Reworking an antibody Fv against translation initiation factor IF-1

The target was translation initiation factor IF-1, a small bacterial protein that helps start protein synthesis on the ribosome. The binder was an antibody Fv, a paired heavy and light variable domain. Binder residues carry the prefix H: or L: and are numbered straight along each chain as shown; residues without a prefix belong to the target. Both the structures and the changes in binding described here are a computational model's predictions, and none of it was observed in an experiment.

Target, IF-1: MAKEEQIELEGVIVDTLPNTMFRVKLDNGHVITAHISGKMRKFYIRILTGDRVKVEMSPYDLTKGRITFRMK

Starting design, heavy and light chains: VH: EVQLVESGGGLVQPGGSLRLSCAASGFTDDDPVYHWVRQAPGKGLEWVARIITIANHIRYADSVKGRFTISADTSKNTAYLQMNSLRAEDTAVYYCAKPEGPSKATTMAVWGQGTLVTVSS VL: DIQMTQSPSSLSASVGDRVTITCRASQDLYVDGKNRLAWYQQKPGKAPKLLIYWASNLQSGVPSRFSGSGSGTDFTLTISSLQPEDFATYYCQQSAGAVFTFGQGTKVEIK

Predicted structure:
Amino acid sequence: MAKEEQIELEGVIVDTLPNTMFRVKLDNGHVITAHISGKMRKFYIRILTGDRVKVEMSPYDLTKGRITFRMK
Amino acid sequence: EVQLVESGGGLVQPGGSLRLSCAASGFTDDDPVYHWVRQAPGKGLEWVARIITIANHIRYADSVKGRFTISADTSKNTAYLQMNSLRAEDTAVYYCAKPEGPSKATTMAVWGQGTLVTVSS
Amino acid sequence: DIQMTQSPSSLSASVGDRVTITCRASQDLYVDGKNRLAWYQQKPGKAPKLLIYWASNLQSGVPSRFSGSGSGTDFTLTISSLQPEDFATYYCQQSAGAVFTFGQGTKVEIK
């Protein structure tokens, strides 16, 4: 195993930001900024404060947090 | 002014333990990444460990896996390296390093001055 | 682990010389859109100083006489006109793998 994979995390939307960005409070208490995935945008998935989401984050670039799934 | 200050080095017998600290200050971005790098006297650099605190994502060099533990206390802006079962080959100056921003998480842009660990009978 | 081999191990040069140091990785370093290779300078008794990141990006505050090139497995650090303060040991380092590794170093000395 030579190279790193994306890190999967879960959290709750705590703020909505311009340009389809969101602040996500992770289950460990940390807050990150993430954007919605292109698939979620294509299907007009609306994300609101309080929604629980799955996020992928690159261990190479922590600015690349991407919301991939809205949970209930 | 950004700074990293290592502490906790010293003389220890083989099989012993030491805990190193890396205190970070002056960073305007809350960068959640800490690295430890060591250098044995007269030798090159050897990366030891990394933690990404916001994900609790941790990696070790094979030479220290199972013996060393990296951790962090984000409320104190401090990372730690718990070193157990120390061996003579662990003798080195231990540096703490951090990137200059979350987009460069694997870089080591800021370094402390190092703390010397000597493992000797 | 990804092995990093620098060449040469040492060199002697005069002020004003063009200096080239090479670094070869045992595996491709292109990950997540970047060649994950950095260059560091270290003087005796001092911590390393980052010069180049992502193979060719100059770190802030580093003189423009330093440049990096290469991709994949083969990389080069160039100092276009060596200055007195550039006599040091230089290391390449990969961060593409889960475990990071440095080259063995290249000592640049006064001729």
């Amino acid at each position: 195993m030579a190279k790193e994979e994306q890190i999967e995390l879960e959290g709750v939307i705590v703020d909505t930001l311009p340009n389809t960005m969101f602040r996500v409070k992770l289950d460990n208490g940390h807050v990150i900024t993430a954007h919605i995935s292109g698939k979620m945008r294509k299907f007009y998935i609306r994300i609101l404060t309080g929604d629980r989401v799955k996020v992928e984050m690159s261990p190479y670039d922590l600015t690349k947090g991407r919301i991939t799934f809205r949970m209930k | 002014e950004v700074q990293l200050v290592e502490s906790g080095g010293g003389l220890v017998q083989p099989g012993g333990s030491l805990r190193l600290s890396c205190a970070a200050s002056g960073f305007t971005d809350d960068d959640p990444v800490y690295h430890w790098v060591r250098q044995a006297p007269g030798k090159g650099l050897e990366w030891v460990a990394r933690i990404i605190t916001i994900a609790n994502h941790i990696r070790y060099a094979d030479s220290v896996k199972g013996r060393f533990t990296i951790s962090a206390d984000t409320s104190k802006n401090t990372a730690y390296l718990q070193m157990n079962s120390l061996r003579a080959e662990d003798t080195a100056v231990y540096y703490c390093a951090k990137p200059e921003g979350p987009s460069k998480a694997t870089t080591m842009a800021v370094w402390g001055q190092g703390t010397l660990v000597t493992v000797s009978s | 682990d990804i092995q990093m081999t620098q060449s040469p191990s040492s060199l002697s040069a005069s002020v004003g010389d063009r200096v080239t140091i090479t670094c070869r990785a045992s595996q491709d370093l292109y990950v997540d859109g970047k060649n994950r290779l950095a260059w560091y300078q270290q003087k005796p008794g001092k911590a390393p100083k980052l010069l180049i990141y992502w193979a060719s990006n100059l770190q802030s505050g580093v003189p423009s006489r330093f440049s990096g090139s290469g991709s994949g497995t083969d990389f080069t650090l160039t100092i276009s006109s060596l200055q007195p303060e550039d006599f040091a040991t230089y290391y390449c380092q990969q961060s593409a793998g889960a475990v990071f590794t440095f080259g063995q170093g290249t000592k640049v000395e006064i001729k």

In the starting model, the heavy chain covered a mixed surface. H:Ile52 and H:Ile54 in CDR-H2 packed on Pro59, Leu62, His30 and Met57, while H:Arg50 and H:Arg59 formed salt bridges with Glu4. H:Pro102 and H:Ala105 in CDR-H3 made backbone hydrogen bonds to Leu62 and Tyr60. The light chain gathered around Tyr60 through L:Val31, L:Asp32, L:Arg36 and L:Ala96, and L:Ala98 paired backbone to backbone with Ala2. This design was the first parent; a mutation was carried forward only when its step replaced the parent.

The first step combined L:D32Q/L:G97A. L:Asp32, in CDR-L1, hydrogen bonded to Ser58, packed on Tyr60 and formed a salt bridge with Lys64. L:Gly97, in CDR-L3, made only slight contact with Ala2 and Lys3. Predicted affinity was essentially unchanged, and the parent stayed. L:Gln32 kept Ser58 and Tyr60 and added a hydrogen bond to Gln6, which may have offset the lost salt bridge; L:Ala97 still made only light contact.

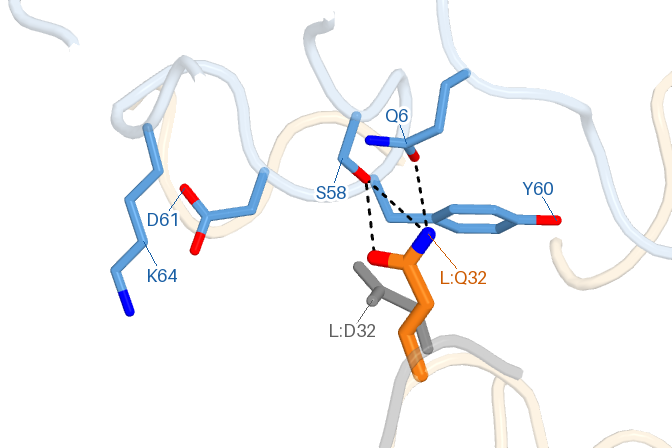
L:D32Q with target residues Gln6, Ser58, Tyr60, Asp61 and Lys64; the old side chain is gray, the new one orange and the target blue. In every panel, a dashed line is a polar contact in that particular model; the text follows the consensus of the predictions, so the two can differ.

The next step tried H:A55V/H:R59K, both in CDR-H2. H:Ala55 packed on Ile7 and Leu9, and H:Arg59 held its salt bridge with Glu4. The modelled interface neither improved nor deteriorated appreciably, so the parent was kept. H:Val55 reached Met57 as well, but H:Ile54 lost its own packing there, and H:Lys59 only grazed Glu4. The gains and losses probably cancelled.

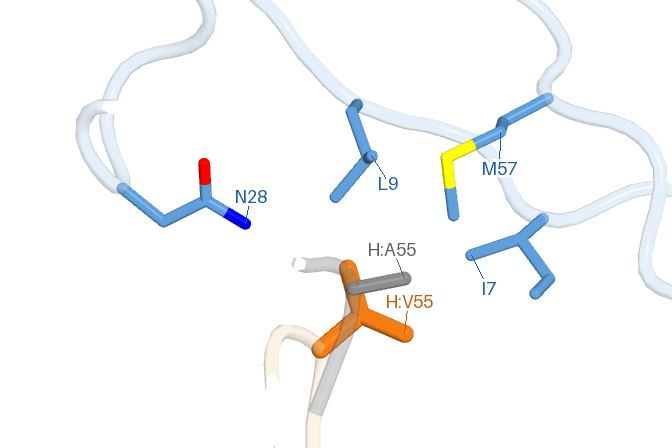
H:A55V beside target residues Ile7, Leu9, Asn28 and Met57.

Three mutations followed together: H:S103Y/L:R36S/L:S95F. H:Ser103, in CDR-H3, lightly touched Tyr60, Asp61 and Thr63; L:Arg36, in CDR-L1, packed on Tyr60; L:Ser95, in CDR-L3, brushed Tyr60. Predicted binding was much weaker, and the parent stayed. The model gave no reliable placement for this variant, so its new contacts cannot be read. Two small residues had become large aromatics, which may have crowded the loops, but the step cannot say which mutation did the harm.

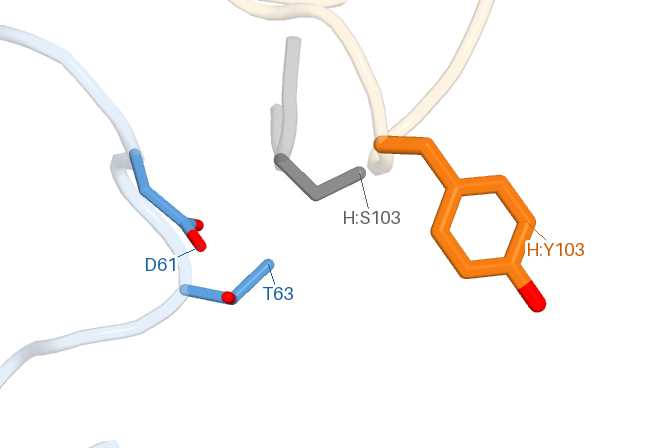
H:S103Y, laid onto the earlier design's pose, near target residues Asp61 and Thr63.

H:T53Y/H:I54H/H:H57V then changed three CDR-H2 positions. H:Thr53 lay close to His30 with little contact. H:Ile54 packed on His30 and Met57 and made a backbone hydrogen bond to Asn28, and H:His57 packed on Ile7. The variant was predicted to bind more weakly and was dropped. H:Tyr53 now packed on His30 and H:Val57 stayed on Ile7, while H:His54 gave up Met57 for Ile32. A more polar side chain at 54 may suit this partly greasy surface less well, though the three effects were not separated.

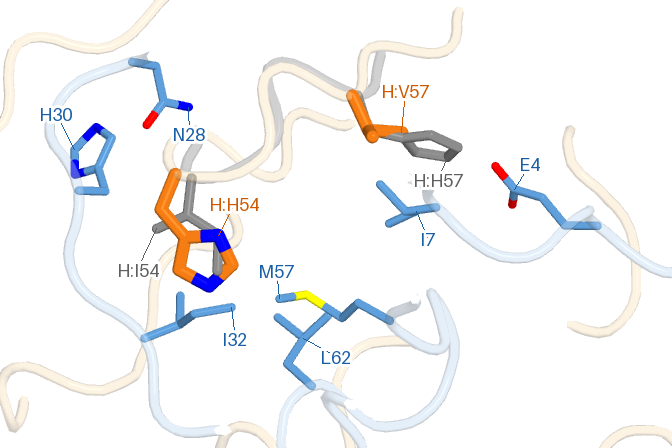
H:I54H and H:H57V with target residues Glu4, Ile7, Asn28, His30, Ile32, Met57 and Leu62.

The following step paired H:D31A/H:T53F. H:Asp31, in CDR-H1, had no lasting contact with the target, and H:Thr53 only skirted His30. Predicted affinity increased, so both mutations went into a new parent. H:Ala31 packed on His30, and neighbouring H:Asp30 now hydrogen bonded to it, whereas H:Phe53 had no stable partner. H:Pro32 lost Leu62, and H:Ile54 exchanged its hydrogen bond to Asn28 for packing. Replacing an unpaired charge with a small nonpolar side chain probably helped, but H:T53F cannot be excluded as a contributor.

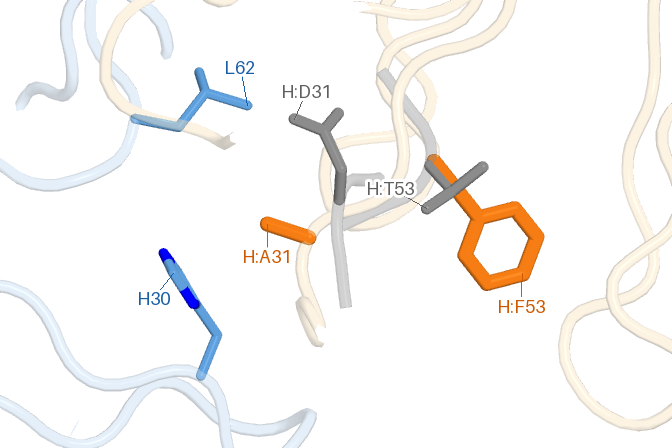
H:D31A and H:T53F, with the old binder laid onto the new pose, near target residues His30 and Leu62.

Against this parent came H:S103T/L:G97Q. H:Ser103 still made light contact with Tyr60, Asp61 and Thr63, and L:Gly97 with Ala2 and Glu4. Predicted binding barely moved, and the parent remained. H:Thr103 packed on Asp61 and L:Gln97 on Glu4, yet H:Ile52 lost Pro59, H:Ala55 lost Ile7 and H:His57 lost a hydrogen bond to Glu4. New contacts in the loops were probably balanced by losses in CDR-H2.

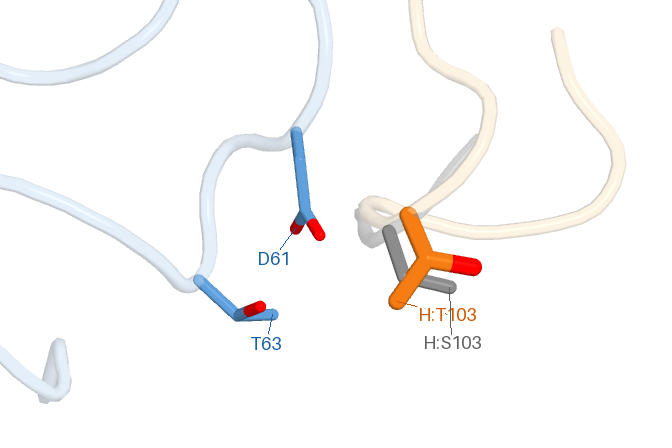
H:S103T with target residues Asp61 and Thr63.

H:I54F/H:H57F/H:S103T brought aromatics into CDR-H2. H:Ile54 packed on Asn28, His30 and Met57; H:His57 hydrogen bonded to Glu4 and packed on Ile7; H:Ser103 was again only lightly engaged. The modelled interface deteriorated, and the parent was retained. H:Phe54 actually added Leu62, and H:Phe57 covered Glu5, Ile7 and Pro59, but H:Asp30 and H:Ala31 both lost His30. The larger rings may have pushed CDR-H1 away, an inference that applies to the pair and not to either one alone.

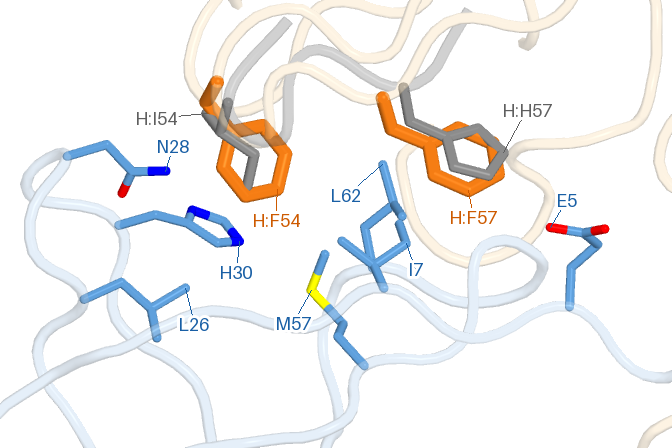
H:I54F and H:H57F with target residues Glu5, Ile7, Leu26, Asn28, His30, Met57 and Leu62.

Next came H:I52R/L:S95W. H:Ile52, in CDR-H2, packed on Pro59 and Leu62, and L:Ser95 lay at the edge of Tyr60. The variant was predicted to bind far more weakly, leaving the parent in place. Again the model could not place it reliably, so no new contacts can be described. A charged arginine is a poor match for the nonpolar surface under H:Ile52, but the bulky L:Trp95 may share the blame.

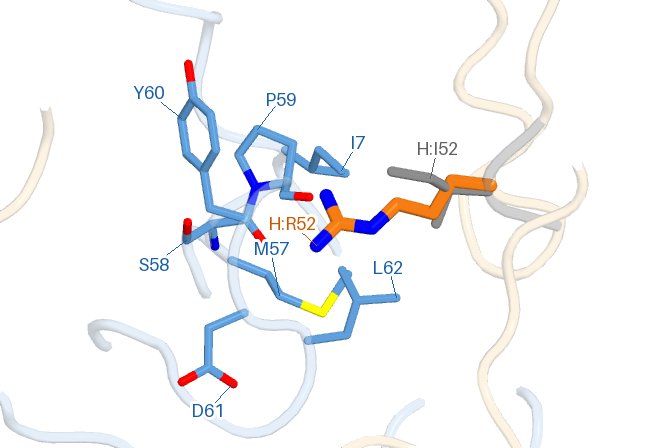
H:I52R, laid onto the earlier design's pose, near target residues Ile7, Met57, Ser58, Pro59, Tyr60, Asp61 and Leu62.

H:H57R/H:E100D/L:F100Y was then tested. H:His57 hydrogen bonded to Glu4 and packed on Ile7; H:Glu100 in CDR-H3 and L:Phe100 in CDR-L3 had no steady contact with the target. The result was a stronger predicted interaction, and all three mutations were carried into the new parent. H:Arg57 formed a salt bridge with Glu4, its side chain hydrogen bonded to the backbone of Glu5 and Gln6, and it packed on Glu5 and Ile7. The other two replacements still had no steady contact. Positive charge against an acidic stretch is the likeliest reason, though the three mutations were not isolated.

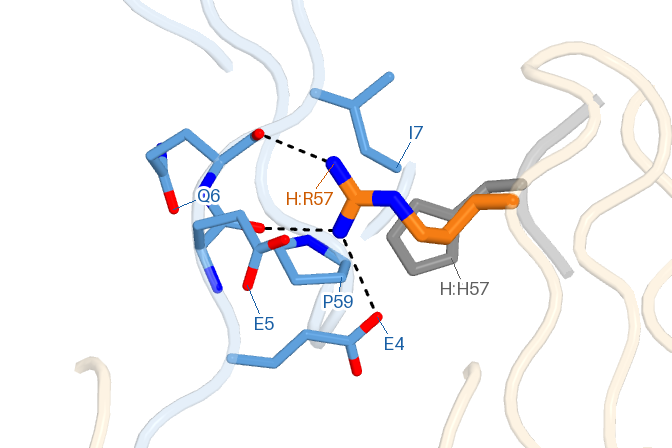
H:H57R with target residues Glu4, Glu5, Gln6, Ile7 and Pro59.

H:D30Q/H:K104L/L:A96Y touched three loops. H:Asp30 made a backbone hydrogen bond to Asn28 and hydrogen bonded to and packed on His30. H:Lys104, in CDR-H3, came near Tyr60 without much contact, and L:Ala96 made a backbone hydrogen bond to Tyr60. Predicted affinity held level, so the parent did not change. H:Gln30 packed on Gly29 and His30, H:Leu104 stayed marginal, and L:Tyr96 added Ala2 and Lys3. Backbone pairings of H:Ala105 with Tyr60 and L:Ala98 with Ala2 were lost, which may have cancelled the added packing.

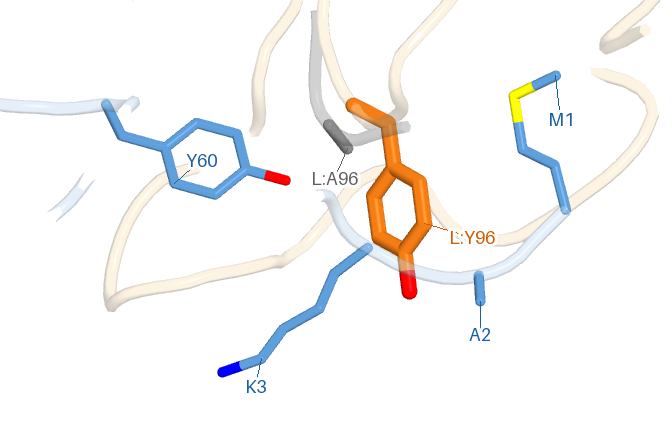
L:A96Y with target residues Met1, Ala2, Lys3 and Tyr60.

The next pair was H:R59M/L:S95A. H:Arg59 packed on Glu4 and formed salt bridges with Glu4 and Glu5, while L:Ser95 grazed Tyr60. There was no meaningful change in predicted binding, and the parent was kept. H:Met59 made only faint contact with Glu4, and L:Ala95 behaved like the serine. H:Arg50 and H:Arg57 perhaps satisfied the acidic patch well enough without a third arginine.

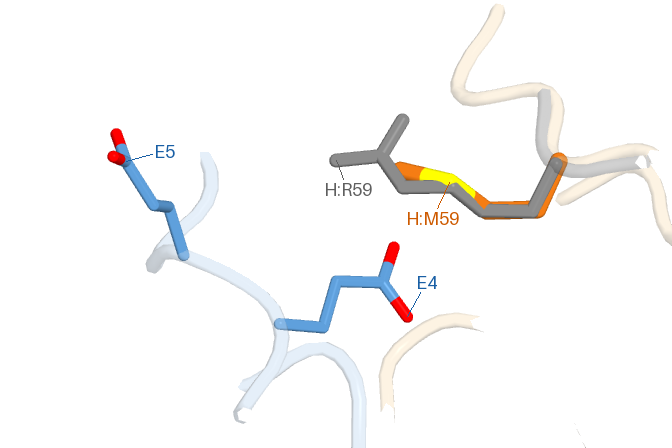
H:R59M with target residues Glu4 and Glu5.

L:D32R/L:S95Y returned to the light chain. L:Asp32 hydrogen bonded to Ser58, packed on Tyr60 and formed a salt bridge with Lys64; L:Ser95 was still marginal beside Tyr60. Predicted affinity decreased sharply, and the parent stood. L:Arg32 made a new salt bridge with Glu4, but H:Arg57 lost its own there, and L:Tyr95 gained nothing firm. Arginine near Lys64 puts like charges together, a plausible cost that the neutral glutamine tried earlier would not pay. The tyrosine's share is unknown.

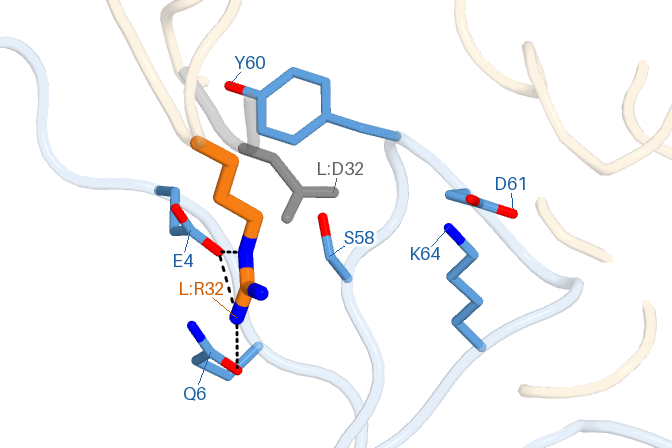
L:D32R with target residues Glu4, Gln6, Ser58, Tyr60, Asp61 and Lys64.

H:D30L/H:F53T followed. H:Asp30 had its backbone hydrogen bond to Asn28 and both hydrogen bonding and packing on His30; H:Phe53 had no steady target contact. The variant was predicted to bind more tightly, and it became the parent, restoring the original threonine at 53. H:Leu30 kept the backbone bond and packed on Gly29 and His30, H:Ile54 gained Leu9 and H:Pro102 gained Leu62. H:Thr53 remained without a steady partner. A nonpolar side chain at 30 probably suited this surface better than a charge, although removing the exposed phenylalanine may also have helped.

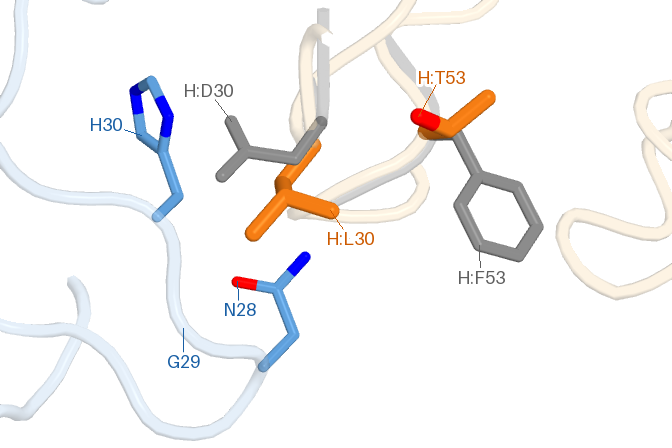
H:D30L and H:F53T with target residues Asn28, Gly29 and His30.

H:L30I/H:R50S was tried on that parent. H:Leu30 packed on Gly29 and His30 beside its backbone bond to Asn28, and H:Arg50 formed a salt bridge with Glu4. Predicted binding was weaker, and the parent was left unchanged. H:Ile30 reproduced the leucine's contacts, but H:Ser50 had no steady contact, and H:Arg57 and H:Arg59 lost packing on Glu5 and Glu4. Losing the charge at 50 is the more likely cause.

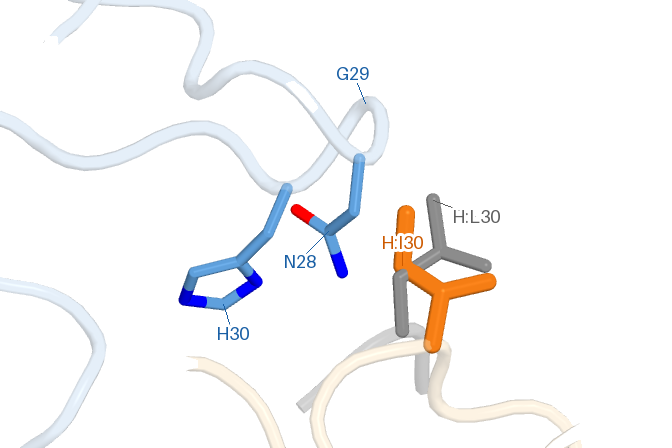
H:L30I with target residues Asn28, Gly29 and His30.

L:R36K/L:A98G was the remaining pair. L:Arg36 packed on Tyr60, while L:Ala98 paired backbone to backbone with Ala2 and packed on Glu4. The prediction was again about level, and the parent held. L:Lys36 kept its packing on Tyr60, but L:Gly98 retained only a light touch on Ala2. The contacts do not show why that loss cost so little.

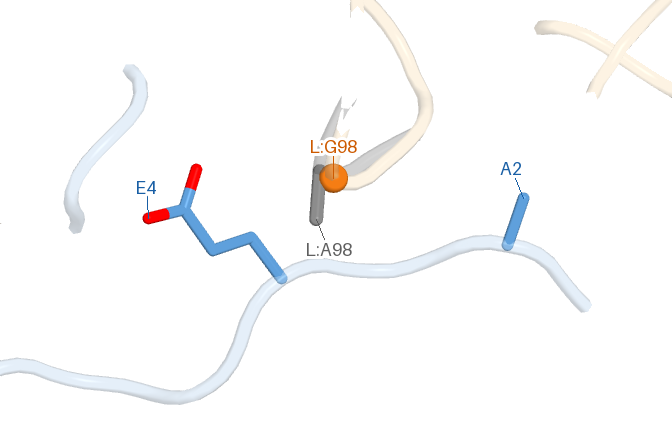
L:A98G with target residues Ala2 and Glu4.

The best design overall was therefore the parent set by H:D30L/H:F53T. It differs from the start by H:D30L, H:D31A, H:H57R, H:E100D and L:F100Y, and its predicted binding is far stronger than the starting design's.

Best design, heavy and light chains: VH: EVQLVESGGGLVQPGGSLRLSCAASGFTDLAPVYHWVRQAPGKGLEWVARIITIANRIRYADSVKGRFTISADTSKNTAYLQMNSLRAEDTAVYYCAKPDGPSKATTMAVWGQGTLVTVSS VL: DIQMTQSPSSLSASVGDRVTITCRASQDLYVDGKNRLAWYQQKPGKAPKLLIYWASNLQSGVPSRFSGSGSGTDFTLTISSLQPEDFATYYCQQSAGAVYTFGQGTKVEIK

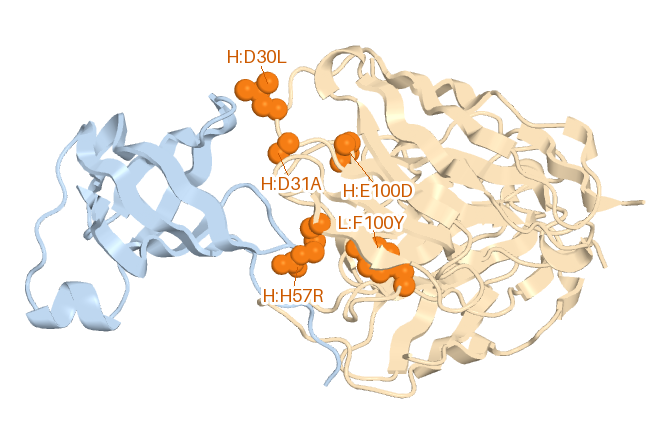
The whole final complex, with the target pale blue, the binder pale orange and the side chains that differ from the start shown as orange spheres.

For this target, the predictions favor a positively charged CDR-H2 facing Glu4 and Glu5. Arginine at H:57 looks most valuable and H:Arg50 is worth keeping, whereas H:59 tolerated lysine and methionine. Beside that charge, H:52 and H:54 should stay nonpolar: both isoleucines sit on a greasy surface that includes Pro59, Leu62 and His30, and every step that replaced either one was predicted to weaken binding, always with other mutations present. Phenylalanine at H:54 did no better than histidine, so size seems to matter as well as polarity.

In CDR-H1, small or nonpolar side chains at H:30 and H:31 appear to suit His30 better than aspartate. On the light chain, L:32 accepted aspartate or glutamine near Ser58 and Lys64, but arginine there is best avoided. L:36 can be arginine or lysine against Tyr60. Keep L:95 small: alanine was tolerated, while phenylalanine, tryptophan and tyrosine each appeared in a step with a large predicted loss, though never alone. Contact counts are a poor guide by themselves, since several mutations added packing without any predicted gain.